Target, a B12-binding domain-containing protein or one domain of it: MSEGKSLEPGKNQSLFNERPIKILLAKPGIDGHDRGILVLAKAFRDAGMEVIYAGLLPTPEQVVDTAINEDVDVVALSLLNGAHMTVFKKVADLMKEKGVKDIAIVGGGTIPDADKPKLERMGISGNYGPGTQISVIIDHIRKRAEEVRKLKSAGQ

Starting design, a 65-residue minibinder: PPRKFESFDAFYASYRRRRREVVDLIEREGPDSEEAKRAIRRFDREALEELDGVELEEEMLRAAF

The two are predicted to dock like this:
């Protein structure tokens, strides 16, 4: 007689004990490269996140309003058209203007290495490029969500 | 239930067709019209629902953004 292992510890127990990470995944502005962001959306859903997708030409204002109205943990921004410094900064500035401190901003796309420290100083982390393993991006999102959830709890 | 696709590529072809239809609507009615806003919300929501039924292949697990 063998006692079969009927349960797999880890991921299944995490899902039972935590509310899903809520993430707004957006490609703001005029960037028609949307195949990759859809793969990210599916991968994030498969990882157990609650995903809001803003793929059809959102403005930075619309991204920020949605993030606040939905009380997301993370806003993930993706651009491949070279406008990331202007557009990501506008999102970060709008969050700051509205006094929002408990939503993380994660960047990605075609981002030159020289731009990454500048984005980090604006509060925009990750800034991953094409070819990055999606698991690396997911782990970063989980870290940032945990950080901002502590802020939500502390201020409540 | 959402439409099930045989592959990500089949989903993406359908998605691009529907995206063009919504963009055409936005061009006709303006992005601030209630019809355009409803169409955008429906389009984004349906894309996520359809993605639930799509399996990712291993080579897709690197970000392309």
């Amino acid at each position: 007689m063998s006692e079969g292992k009927s349960l797999e510890p880890g991921k299944n127990q995490s899902l039972f004990n935590e509310r899903p990470i809520k993430i707004l995944l957006a490609k703001p502005g005029i960037d028609g490269h949307d195949r990759g962001i859809l793969v990210l959306a599916k991968a994030f859903r498969d990882a157990g996140m609650e995903v809001i997708y803003a793929g059809l030409l959102p403005t930075p204002e619309q991204v920020v309003d949605t993030a606040i109205n939905e009380d997301v943990d993370v806003v993930a921004l993706s651009l491949l058209n070279g406008a990331h410094m202007t557009v990501f900064k506008k999102v970060a500035d709008l969050m700051k203007e509205k006094g929002v401190k408990d939503i993380a901003i994660v960047g990605g796309g075609t981002i030159p290495d020289a731009d990454k420290p500048k984005l980090e100083r604006m509060g925009i982390s990750g800034n991953y490029g094409p070819g990055t393993q999606i698991s690396v991006i997911i782990d970063h999102i989980r870290k940032r969500a945990e950080e901002v959830r502590k802020l939500k709890s502390a201020g409540q | 239930p959402p439409r099930k696709f045989e592959s990500f590529d089949a989903f993406y072809a359908s998605y691009r067709r529907r995206r063009r239809e919504v963009v055409d609507l936005i061009e006709r009615e303006g992005p601030d019209s209630e019809e355009a806003k409803r169409a955008i919300r429906r389009f984004d929501r349906e894309a996520l629902e359809e993605l639930d039924g799509v399996e990712l292949e291993e080579e897709m697990l690197r970000a392309a953004f």

The site spans a target helix bearing D34, R35, L38, V39, K42 and R45, a strand and loop from V51 to L57, and a pocket lined by L40, L80, Y128 and I137 beside the P130 to Q133 loop. The binder meets it with two helices and a tail. Structures and outcomes alike are computed, and no experiment stands behind any verdict. Each step makes substitutions in the running best binder, initially the starting design.

Step 1. What follows from D9->S, L51->T and L56->I? Binder D9 forms a salt bridge with target R35, L51 meets target L38 and K42, and binder L56 rests against target V39, K42 and A43.

Prediction: The design ranks worse and is dropped. S9 loses the bridge, T51 leaves target L38, and I56 leaves target V39. Thinner coverage of the target helix is the likely cost.

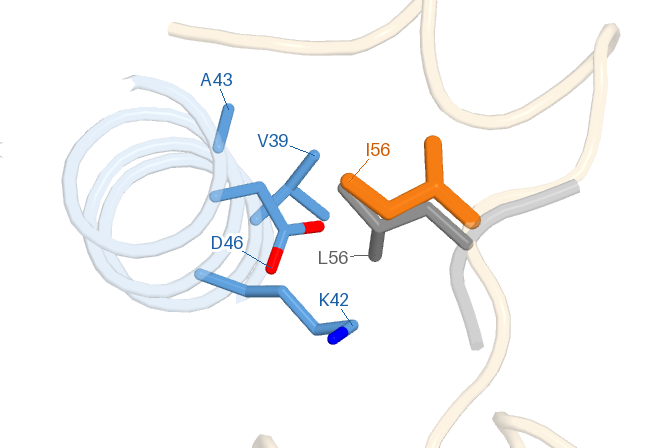
Binder L56->I beside target V39, K42 and A43, with the old side chain gray, the new one orange and target residues blue. Only one of the repeated predictions is pictured each time, with dashes for its possible hydrogen bonds; some don't hold up in repeat predictions, and the text doesn't count them.

Step 2. How do D52->E and F65->P fare? Binder D52 pairs with target R45. The terminal F65 fills the target pocket, its backbone hydrogen-bonding to target K27 and S78.

Prediction: The rank is about the same, and neither is kept. E52 preserves the salt bridge, while P65 touches only target L40. The contacts do not explain why so much lost packing is tolerated.

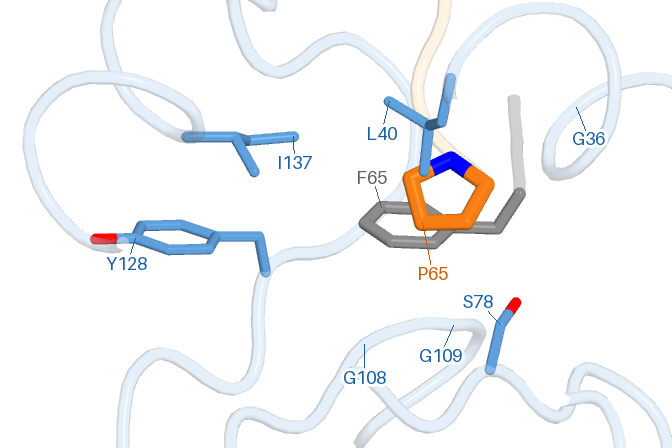
Binder F65->P with target L40, S78, Y128 and I137.

Step 3. What about R41->A and D44->Q in the second helix? Binder R41 has no lasting partner on the target, and D44 lies against target Y53.

Prediction: Modelled binding is essentially unchanged, so the running best stands. Q44 shifts to target G55, and binder R16 loses its bridge to target D34, which suggests that bridge is dispensable.

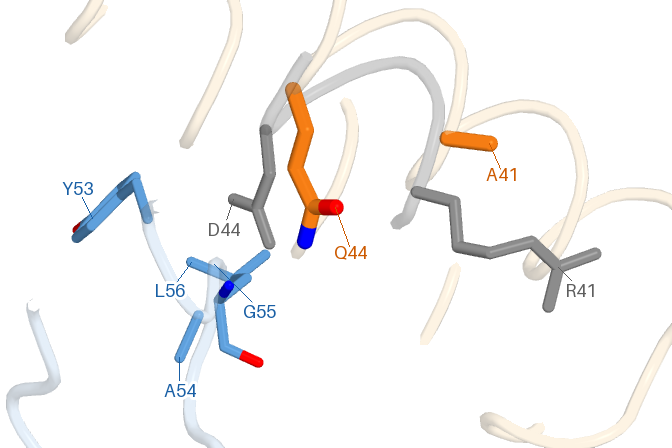
Binder D44->Q and R41->A with target Y53, G55 and L56.

Step 4. What do D44->F and M60->D do? Binder D44 adjoins target Y53, while M60, in the tail, only grazes target R35, V39 and I134.

Prediction: The design ranks about level and is set aside. F44 covers target Y53, G55 and L56, and D60 pairs with target R35. Contacts lost by binder F11, Y15 and R16 may offset these gains.

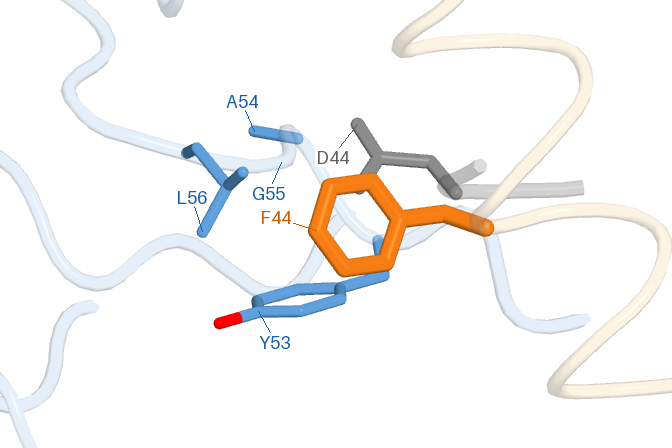
Binder D44->F with target Y53, G55 and L56.

Step 5. How does the tail take A63->Y and A64->S? Binder A63 makes backbone hydrogen bonds with target G131 and T132, and A64 brushes target G36 and L80.

Prediction: There is no clear change in rank, and both alanines stay. Y63 gives up those bonds, and S64 makes only glancing contacts, so the bonds appear not to be essential.

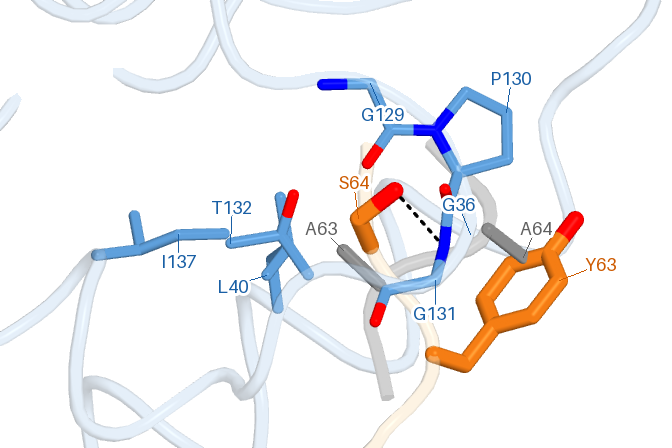
Binder A63->Y and A64->S with target G36, P130, G131 and T132.

Step 6. What comes of F8->M and Y15->E in the first helix? Binder F8 covers target R35, L38 and V39. Y15 lies over target D34 and L38 and hydrogen-bonds to target Y53.

Prediction: This is a far poorer predicted binder and is discarded. It cannot be placed reliably on the target, so its contacts are unknown. Plausibly it suffers from removing aromatic cover from target L38 and putting an acid near target D34.

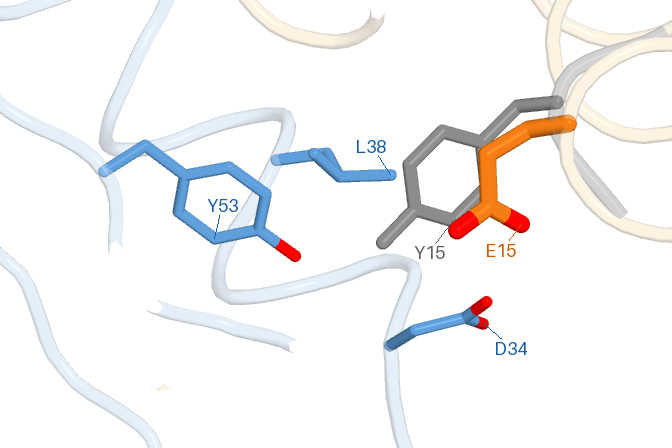
Binder Y15->E with target D34, L38 and Y53.

Step 7. Where do L51->D, R62->H and F65->N lead? Binder L51 meets target L38 and K42, R62 lies along target G131 and Q133, and F65 occupies the pocket.

Prediction: The design is predicted to bind far more weakly, and nothing is kept. D51 turns to target R45, H62 stays on the same target loop, and N65 merely skims target L80 and P130. Trading hydrophobic side chains for small polar ones probably outweighs the new salt bridge at D51.

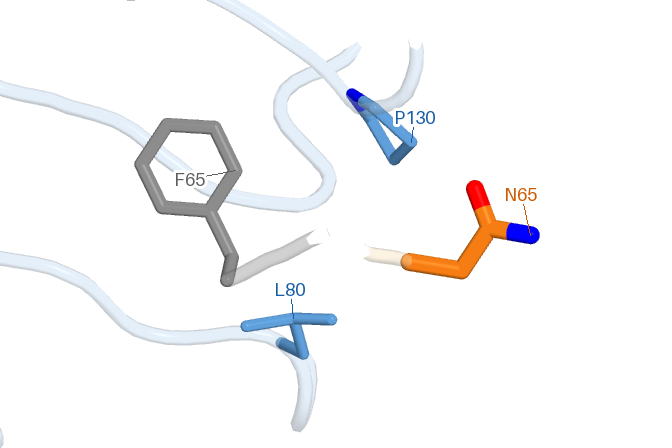
Binder F65->N with target L80 and P130, the old binder overlaid on the new pose.

Step 8. What is the effect of V54->A and F65->D? Binder V54 hydrogen-bonds through its backbone to target K42, and F65 sits among target L40, L80 and Y128.

Prediction: It ranks worse, leaving the running best in place. A54 retains the backbone bond, while D65 forms a salt bridge with target K27 and hydrogen bonds with target I37 and S78. These may not repay the cost of burying a charge in a largely nonpolar pocket.

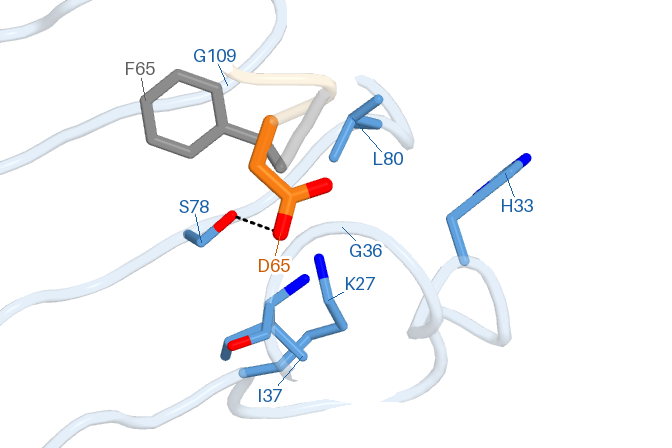
Binder F65->D with target K27, I37, S78 and L80.

Step 9. How do F8->D, Y12->F and F65->N compare? Binder F8 covers target R35, L38 and V39, Y12 touches that same helix and hydrogen-bonds to target D34, and F65 holds the pocket.

Prediction: The variant ranks far worse and is dropped. D8 disengages, F12 lacks the hydroxyl that reached target D34, and N65 retains only target P130. Weakening the first helix and the tail together may explain the size of the fall.

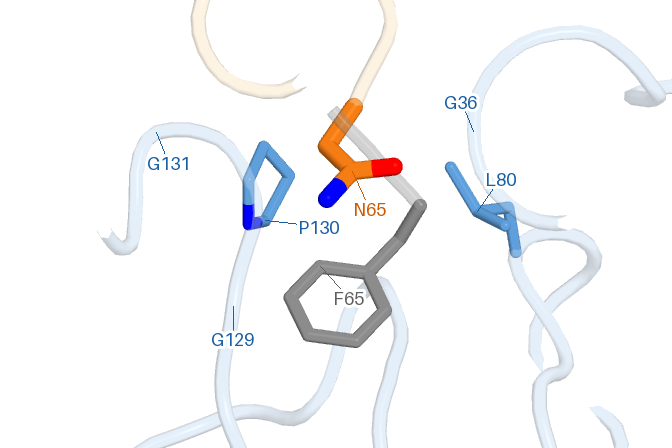
Binder F65->N with target G36, L80 and P130, the old binder overlaid on the new pose.

Step 10. What happens with Y15->W and F65->D? Binder Y15 contacts target D34, L38 and Y53, and F65 reaches into the pocket.

Prediction: A poorer predicted binder results, and it is not retained. W15 still covers target D34 and L38 but loses the hydrogen bond to target Y53. D65 scarcely reaches target P130, again suggesting that aspartate suits the pocket poorly.

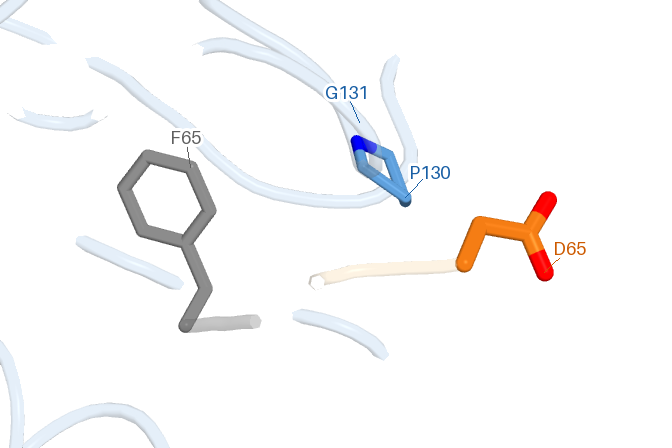
Binder F65->D with target P130 and G131, the old binder overlaid on the new pose.

Step 11. What do I40->V and L51->Q bring? Binder I40 touches target L56, and binder L51 meets target L38 and K42.

Prediction: The rank holds roughly steady, and the running best stays. V40 still reaches target L56, while Q51 hydrogen-bonds to the backbone of target L38 and K42. A long, neutral polar side chain apparently can stand in for this leucine.

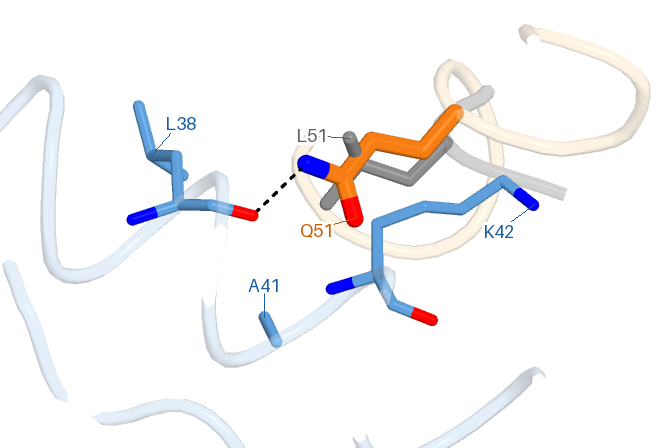
Binder L51->Q with target L38, A41 and K42.

Step 12. How do D44->A and G53->T fare? Binder D44 lies against target Y53, and G53, at the end of the second helix, makes no persistent contact.

Prediction: The design ranks better and becomes the running best. A44 still meets target Y53, and T53 stays off the target, so new contacts do not explain the gain. Alanine may stabilize the helix or cost less to bury than aspartate, but its effect cannot be separated from that of T53.

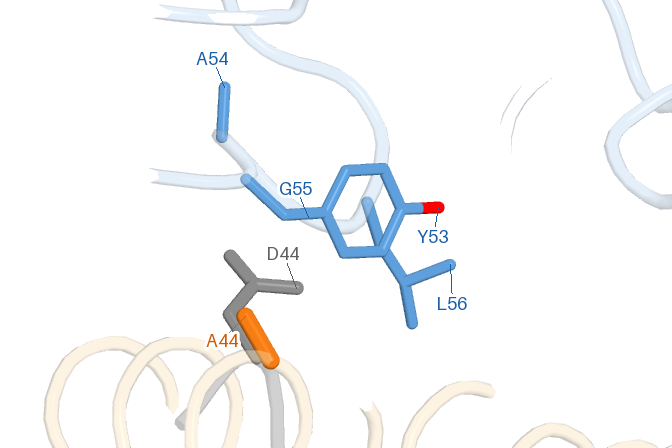
Binder D44->A with target Y53, G55 and L56.

Step 13. What follows from S7->T, F43->L and M60->E? Binder S7 has no regular target partner, F43 rests on target L56, and M60 grazes target R35, V39 and I134.

Prediction: This version is predicted to bind more tightly, and all three substitutions carry forward. T7 remains free, L43 keeps target L56, and E60 forms a salt bridge with target R35. That pairing may help, although D60 makes it in step 4 without a net gain.

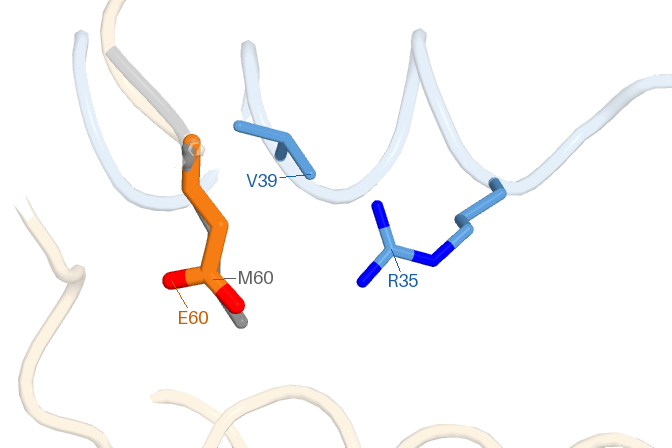
Binder M60->E with target R35 and V39.

Step 14. What about F8->I, A44->V and L56->V? Binder F8 covers target R35, L38 and V39, A44 meets target Y53, and binder L56 spans target V39, K42 and A43.

Prediction: The combination ranks worse and is left behind. V44 keeps its partner, but I8 loses target L38 and V56 loses target V39 and A43. These beta-branched replacements at 8 and 56 probably lack the reach to cover the target helix.

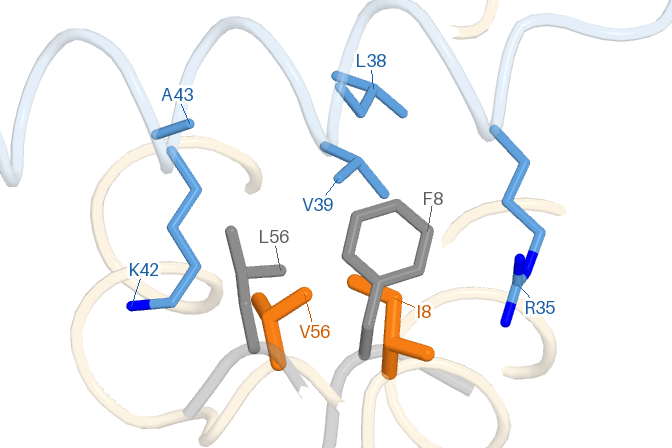
Binder F8->I and L56->V with target R35, L38, V39, K42 and A43.

Step 15. Where do D52->W and A63->V lead? Binder D52 pairs with target R45, and A63 now sits loosely near target L40, T132 and I134.

Prediction: The design is predicted to bind more weakly and is not adopted. W52 lies along target K42 and R45 without a salt bridge, and V63 remains marginal. Since E52 is tolerated in step 2, the missing charge is a plausible cause, though V63 may contribute.

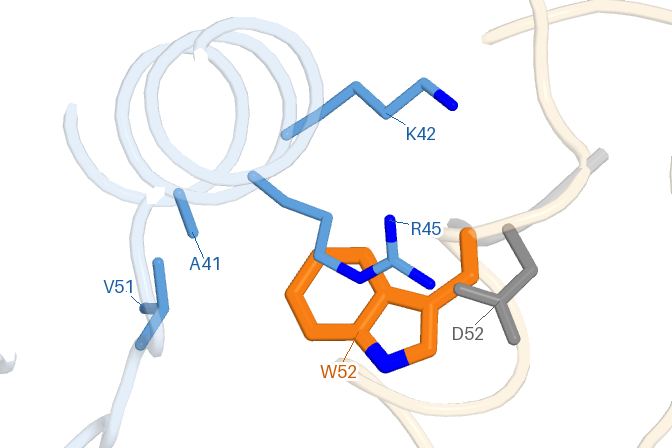
Binder D52->W with target K42 and R45.

Step 16. What comes of E60->Y with A63->V? Binder E60 pairs with target R35, and A63 lightly brushes target L40, T132 and I134.

Prediction: It is a poorer predicted binder, so the running best stands. Y60 forfeits the salt bridge, V63 only skims target G131, and binder F65 loses target Y128. Either the lost charge or the valine, shared with step 15, could be responsible.

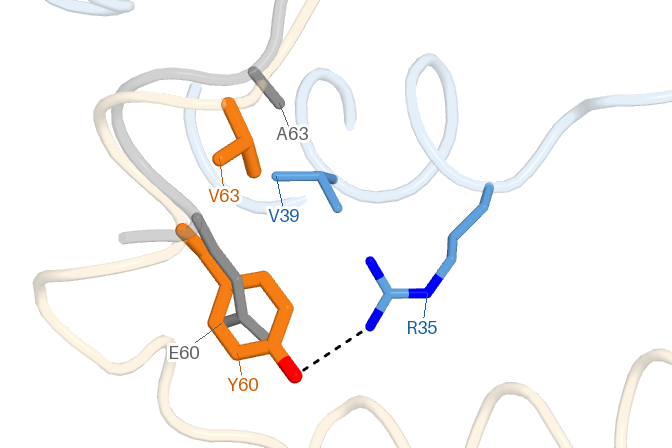
Binder E60->Y and A63->V with target R35 and V39.

Step 17. What is the effect of E6->S and L25->I? Neither binder E6, in the opening loop, nor L25, in the first helix, consistently touches the target.

Prediction: This is a better predicted binder and becomes the running best. S6 and I25 also stay off the target, so contacts offer no explanation. An indirect effect on the binder's fold or charge is possible.

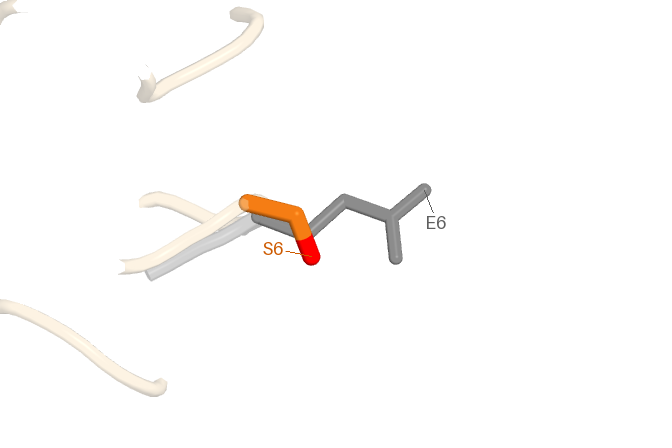
Binder E6->S, with no target residue near enough to draw.

The overall best design carries E6->S, S7->T, L25->I, F43->L, D44->A, G53->T and M60->E. It ranks far better than the start, and its interface is predicted with confidence.

Final sequence: PPRKFSTFDAFYASYRRRRREVVDIIEREGPDSEEAKRAIRRLAREALEELDTVELEEEELRAAF

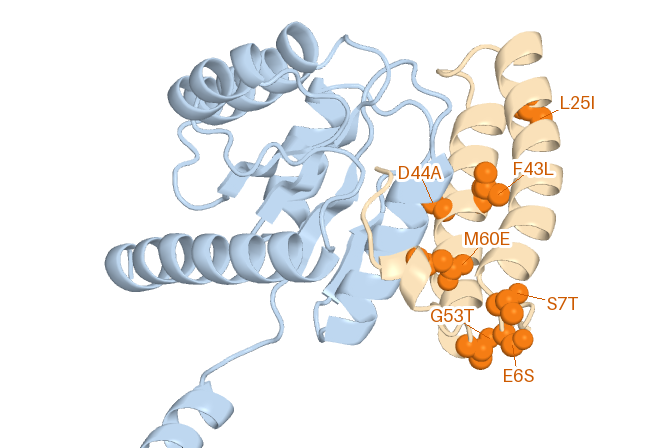
The final complex, with the target pale blue, the binder pale orange and side chains that differ from the start as orange spheres.

Since every step combines substitutions, preferences at single positions remain inferences. The predictions favor aromatic binder residues F8, Y12 and Y15 over target L38, with the tyrosines hydrogen-bonding to target D34, and leucine at binder 56 to span target V39 to A43. Around this core they favor complementary charges: acids at binder 9 and 60 for target R35, an acid at binder 52 for target R45, and binder R19 for target D34. Nonpolar side chains at binder 22, 40 and 43 surround target L56, alanine suffices at binder 44, and leucine or glutamine serves at binder 51. In the tail, backbone hydrogen bonds follow target G131 to I134, and binder F65 fills the pocket, though proline is tolerated there.

The predictions disfavor combinations that put aspartate or asparagine at binder 65, remove the rings at 8 or 15, place short polar residues at 51, introduce beta-branched residues at 56 or 63, or trade the acids at 52 or 60 for aromatics.